The target was the ANTAR domain-containing protein from Micrococcaceae.

Target sequence: MVTRADALQYELGQGPCLTAWAMEETVIVRDVETDPRWPDWTDAVKGMPIHAVVSTPLIAEQECIGALKIYSDRAGAFDEDEARVLELFAAPAATLLANIQASEAPHRISEALAESLHSRDLVNRACGILMQRHSLTVDMALAELMRRARQQNSTLGQISADLVAGIPAALD

Starting nanobody, numbered sequentially along the chain: QVQLQESGGGLVQAGGSLRLSCAASGSISSKYVLTWYRQAPGKQREWVATMFKEDVFIYASSVEGRFTLSRDNAKNTVYLQMNSLKPEDTAVYYCNLIQGYDAYWGQGTQVTVSS

Nothing was tested experimentally, and all structures and effects on binding are a model's predictions.

## Design 1: positions 50 and 52

The binder's CDR2 loop received lysine in place of Thr50 and tyrosine in place of Phe52. Neither original residue had assignable contacts, because the starting nanobody could not be placed reliably on the target. The calculation disfavored the pair, and the start remained the working design. The variant's placement was also uncertain, leaving the result unexplained.

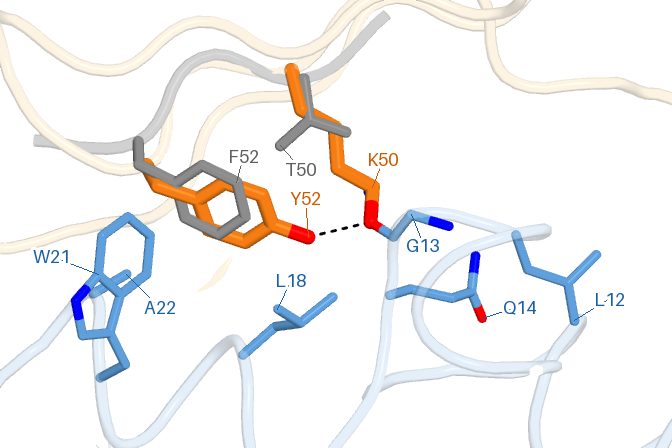
Tyrosine in place of Phe52 and lysine in place of Thr50, with old side chains gray, new ones orange and target residues, including Gly13, Leu18 and Trp21, blue. Here and below, any dashes link polar atoms that lie close in one sampled model; the text counts only contacts that most of the models share.

## Design 2: position 52

Aspartate in place of Phe52, whose partners were unknown, exchanged an aromatic ring for a negative charge. This mutation was disfavored and dropped. No dependable binding mode emerged, although the loss of hydrophobic surface may have mattered.

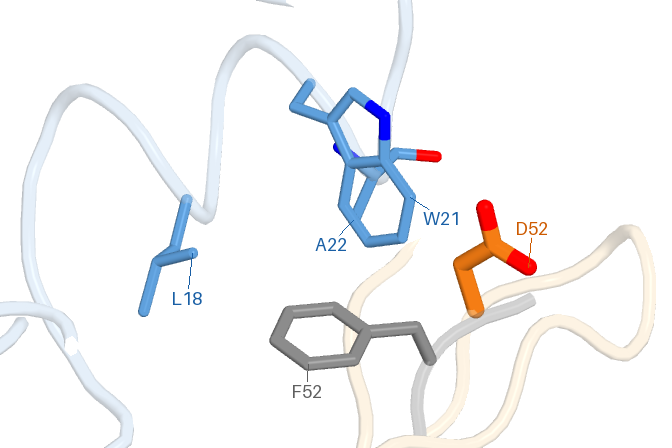
Aspartate in place of Phe52, with target Leu18, Trp21 and Ala22.

## Design 3: position 50

Valine in place of Thr50, also without defined contacts, swapped a hydroxyl for a methyl group. The calculation disfavored it, so threonine stayed. The complex remained too uncertain to show what the hydroxyl contributed.

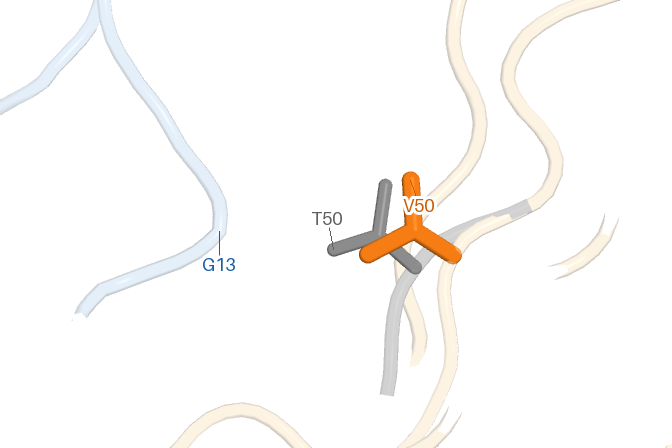
Valine in place of Thr50, with target Gly13.

## Design 4: positions 33 and 53

Glutamate in place of Val33 in CDR1 accompanied tyrosine in place of Lys53 in CDR2, both sites with unresolved contacts. The combination was disfavored and set aside. With no trustworthy pose, there was no structural explanation.

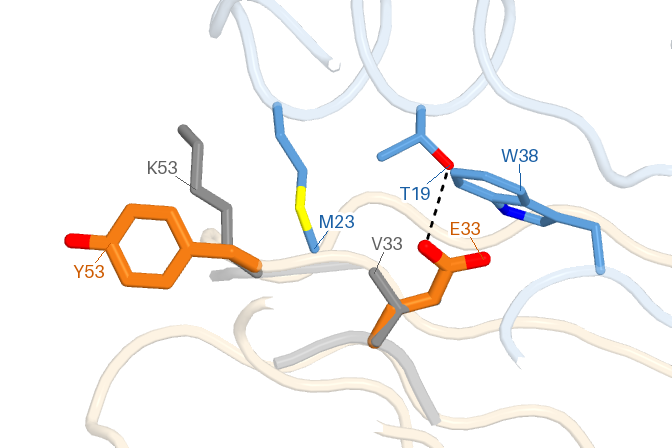
Tyrosine in place of Lys53 and glutamate in place of Val33, with target Thr19, Met23 and Trp38 and the old binder superimposed on the new pose.

## Design 5: position 98

In CDR3, valine in place of Ile98 shortened a side chain that had no established partners. The calculation favored this variant, which became the working design. The binder now took up a defined position, with Val98 against target Arg37. That contact alone did not explain the benefit of removing a carbon.

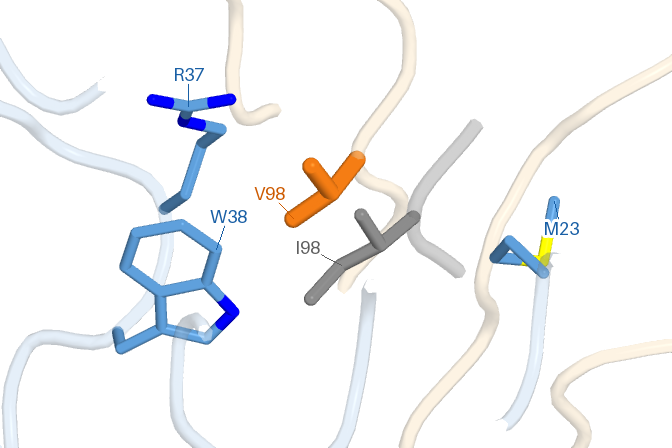
Valine in place of Ile98, with target Met23, Arg37 and Trp38.

## Design 6: positions 52 and 101

This design had isoleucine in place of both Phe52 and CDR3 residue Tyr101. The phenylalanine had rested on target Leu18 and Ala22, and the tyrosine on target Ile28 and Arg37. Strongly disfavored by the calculation, the pair was discarded. The binder no longer docked reliably. Isoleucine's branching near the backbone may have fitted poorly at either site.

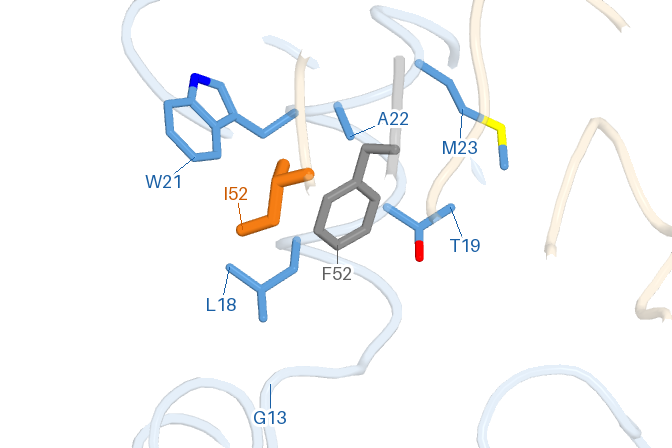
Isoleucine in place of Phe52, with target residues including Leu18, Trp21 and Ala22.

## Design 7: positions 52 and 101

Leucine in place of Phe52 and aspartate in place of Tyr101 altered the same contacts, with target Leu18 and Ala22 and with target Ile28 and Arg37, respectively. The calculation favored the pair, and both mutations were carried forward. Leu52 lay against target Leu18, Trp21 and Ala22, while Asp101 formed a salt bridge with target Arg37. A better hydrophobic fit, charge pairing or both could have been responsible.

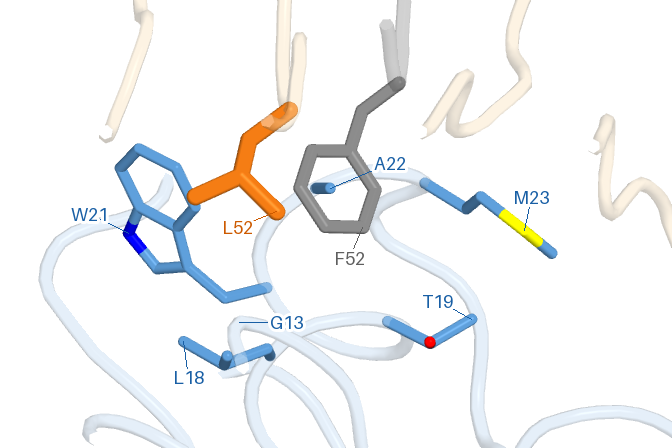
Leucine in place of Phe52, with target residues including Leu18, Trp21 and Ala22.

## Design 8: positions 100 and 103

CDR3 received alanine in place of Gly100, whose backbone had hydrogen-bonded to target Arg37, and tyrosine in place of Ala103, which had touched the same arginine. The result was heavily disfavored and was not kept. The hydrogen bond survived and Tyr103 met target Pro36 and Arg37, but the binder lost its Asp101 salt bridge and its Trp105 contact with target Pro39. Added bulk probably displaced these neighbors.

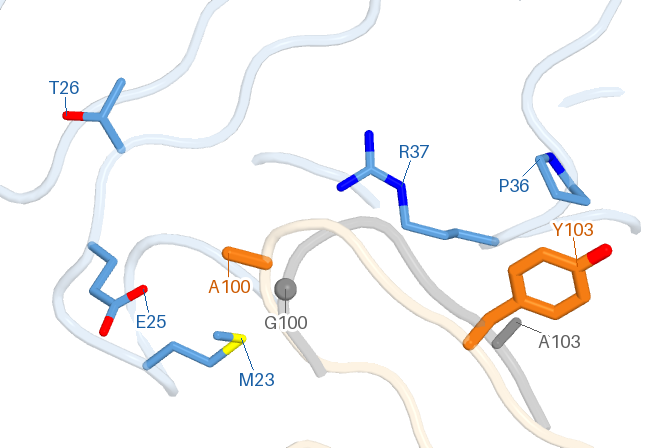
Alanine in place of Gly100 and tyrosine in place of Ala103, with target residues including Pro36 and Arg37.

## Design 9: positions 35 and 52

Valine in place of Thr35 in CDR1 was combined with phenylalanine in place of Leu52. The threonine had only grazed target Gly13, whereas the leucine had contacted target Leu18, Trp21 and Ala22. The calculation strongly disfavored this design, and neither mutation was retained. Both positions kept their partners, and binder Arg45 gained a salt bridge with target Asp43, so the contacts did not account for the decline.

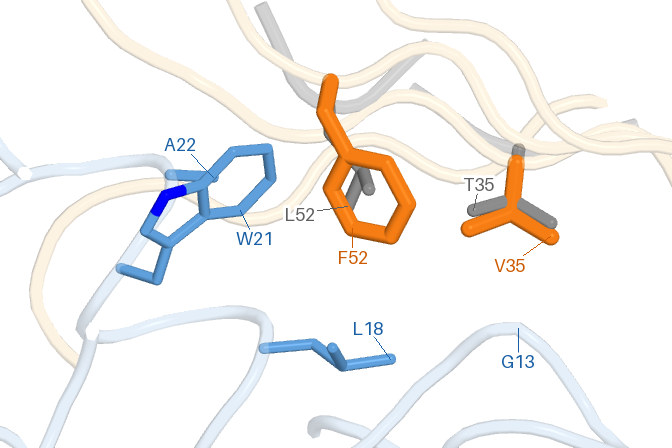
Phenylalanine in place of Leu52 and valine in place of Thr35, with target Gly13, Leu18, Trp21 and Ala22.

## Design 10: position 101

Tryptophan in place of Asp101 put a large ring where a carboxylate had paired with target Arg37. It was disfavored, and aspartate remained. Trp101 leaned on target Ile28 and made no salt bridge, suggesting that a small polar residue suited this site better than additional hydrophobic contact.

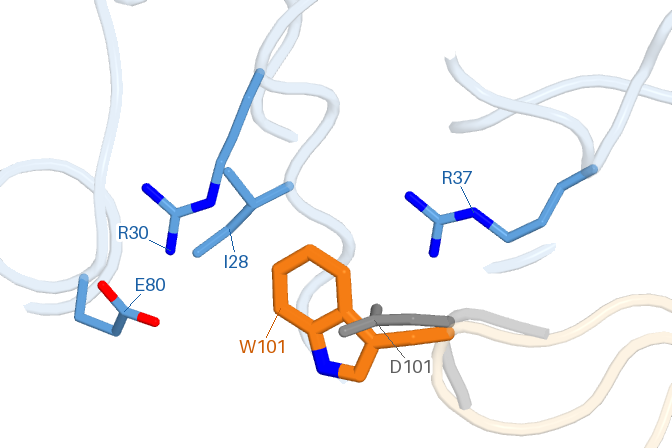
Tryptophan in place of Asp101, with target Ile28, Arg30, Arg37 and Glu80.

## Design 11: positions 28 and 101

Valine in place of the binder's own Ile28, a CDR1 residue without consistent target contact, came with serine in place of Asp101, the partner of target Arg37. The calculation was essentially indifferent, so the working design stood. Val28 made no lasting contact, and Ser101 merely brushed the arginine. The salt bridge therefore appeared dispensable, unless the valine compensated for its loss.

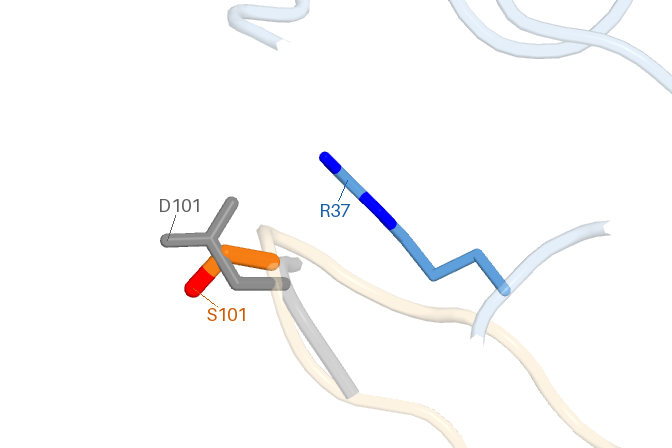
Serine in place of Asp101, with target Arg37.

## Design 12: positions 98 and 103

Tryptophan was introduced in place of both Val98 and Ala103, each of which had sat against target Arg37. This design was disfavored by a wide margin and dropped. No credible pose remained, perhaps because the space around the arginine could not hold so much bulk.

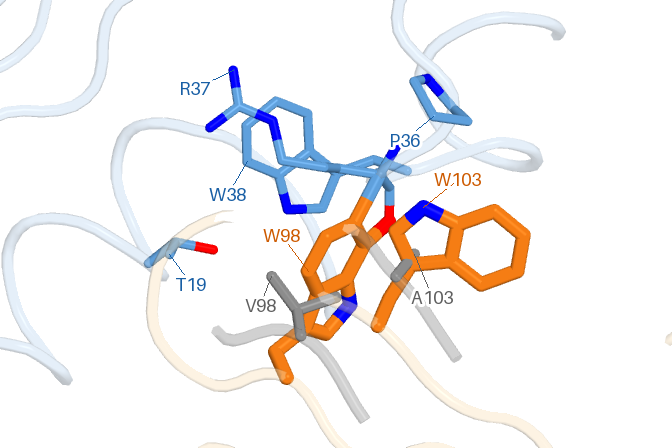
Tryptophan in place of Val98 and Ala103, with target Thr19, Pro36, Arg37 and Trp38.

## Design 13: position 53

The sole mutation was leucine in place of Lys53. The lysine had lain along target Trp21 and Ala22, hydrogen-bonded to that tryptophan's backbone and formed a salt bridge with target Glu24. The calculation sharply disfavored leucine, and lysine was kept. The binder's placement became uncertain, plausibly because leucine could mimic lysine's hydrocarbon stem but not its charged tip.

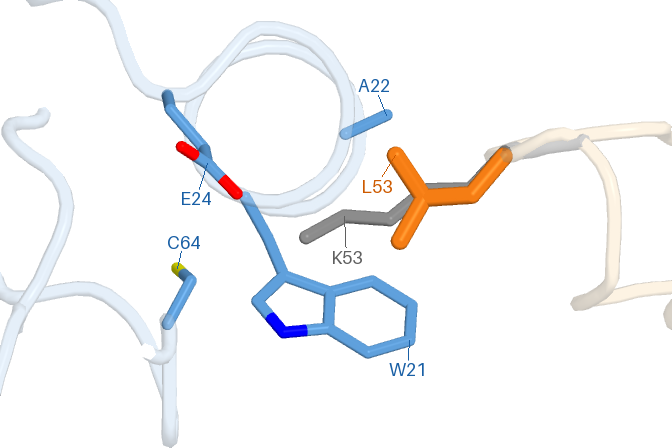
Leucine in place of Lys53, with target Trp21, Ala22, Glu24 and Cys64.

## Design 14: positions 58 and 98

Methionine in place of Ile58 in CDR2 was paired with isoleucine in place of Val98. The outgoing residues had touched target Gly13 and Arg37, respectively. Strongly favored by the calculation, this became the working design.

Met58 reached target Tyr10 as well as Gly13, and Ile98 reached target Trp38 as well as Arg37. Binder Tyr37 gained contact with target Gln14, although binder Gly100 lost its hydrogen bond. The longer side chains probably filled the interface more fully, but their contributions were not separated. Since valine had been preferred in design 5, the best choice at position 98 may have depended on the surrounding sequence.

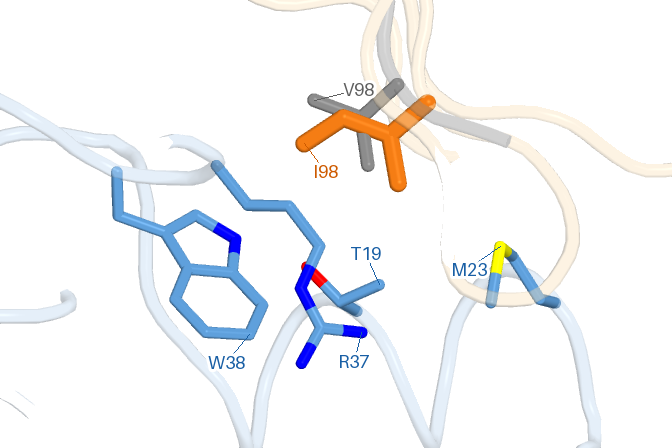
Isoleucine in place of Val98, with target Thr19, Met23, Arg37 and Trp38.

## Design 15: position 98

Threonine in place of Ile98 brought a smaller, polar residue to the site touching target Arg37 and Trp38. It was heavily disfavored, and isoleucine stayed. Thr98 retained only the arginine contact, and binder Val33 parted from target Thr19. The position seemed to need a nonpolar side chain.

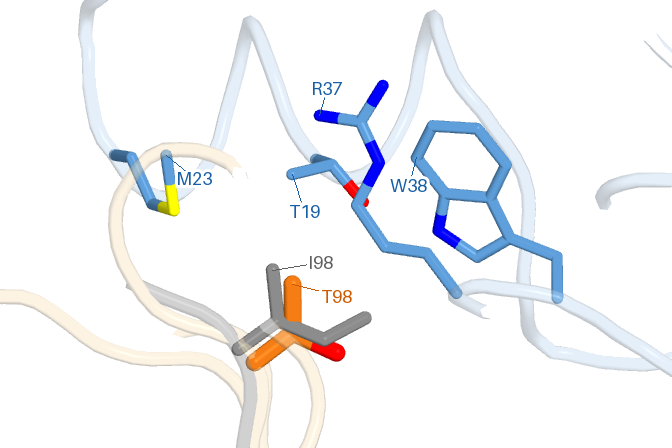
Threonine in place of Ile98, with target Thr19, Met23, Arg37 and Trp38.

## Design 16: positions 53 and 98

Histidine in place of Lys53 was joined by lysine in place of Ile98. Lys53 had engaged target Trp21, Ala22 and Glu24, and Ile98 had met target Arg37 and Trp38. The calculation strongly disfavored the pair, leaving the working design unchanged. The variant could not be positioned with confidence. Losing a positive charge near the glutamate, or adding one beside the arginine, may have been the cause.

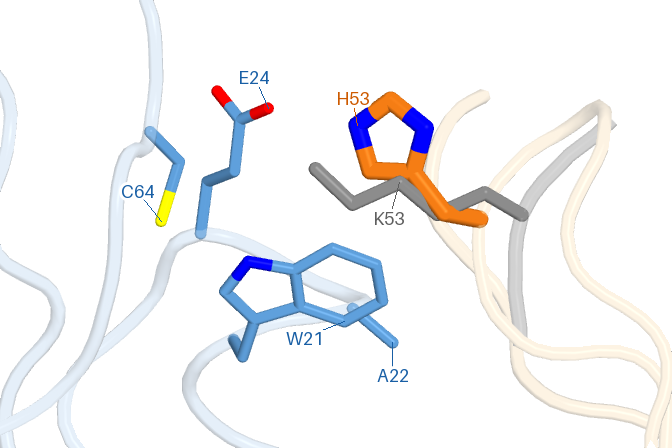
Histidine in place of Lys53, with target Trp21, Ala22, Glu24 and Cys64 and the variant superimposed on the earlier design's pose.

## Resulting design and target preferences

Design 14 was the best overall and was strongly favored over the start. It carried leucine in place of Phe52, methionine in place of Ile58 and aspartate in place of Tyr101, with position 98 restored to isoleucine.

Final sequence: QVQLQESGGGLVQAGGSLRLSCAASGSISSKYVLTWYRQAPGKQREWVATMLKEDVFMYASSVEGRFTLSRDNAKNTVYLQMNSLKPEDTAVYYCNLIQGDDAYWGQGTQVTVSS

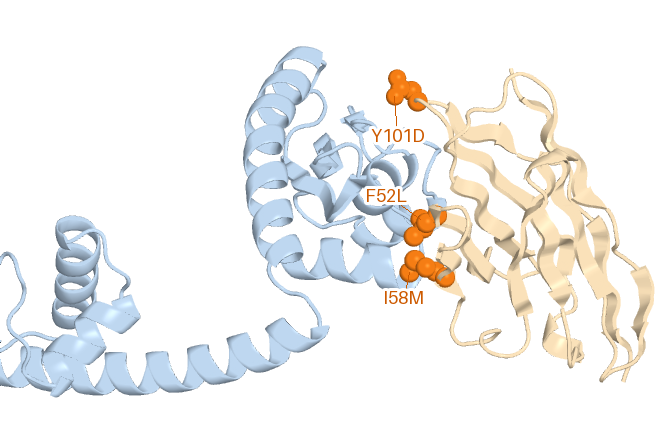
The final complex, with the target pale blue, the binder pale orange and side chains differing from the start as orange spheres.

The predictions favored medium-sized nonpolar side chains at three binder sites in this confidently modelled interface: Leu52 on target Leu18, Trp21 and Ala22; Met58 on target Tyr10 and Gly13; and Ile98 on target Arg37 and Trp38. The leucine and methionine were each introduced only alongside another mutation.

Complementary charges accompanied this packing. Binder Lys31 and Lys53 paired with target Glu24, binder Arg45 with target Asp40, and binder Asp101 with target Arg37, although serine appeared acceptable at 101. Binder Thr50 hydrogen-bonded to the backbone of target Gly13, and binder Val33 touched target Thr19. The framework aromatics Tyr37, Trp47 and Trp105 together covered target residues 11–14, Pro39 and Asp40.

The predictions argued against removing the binder's positive charge at 53, placing a polar residue at 98 or tryptophan at 101, and, on the evidence of paired mutations, crowding target Arg37 with larger side chains at binder positions 98, 100 and 103.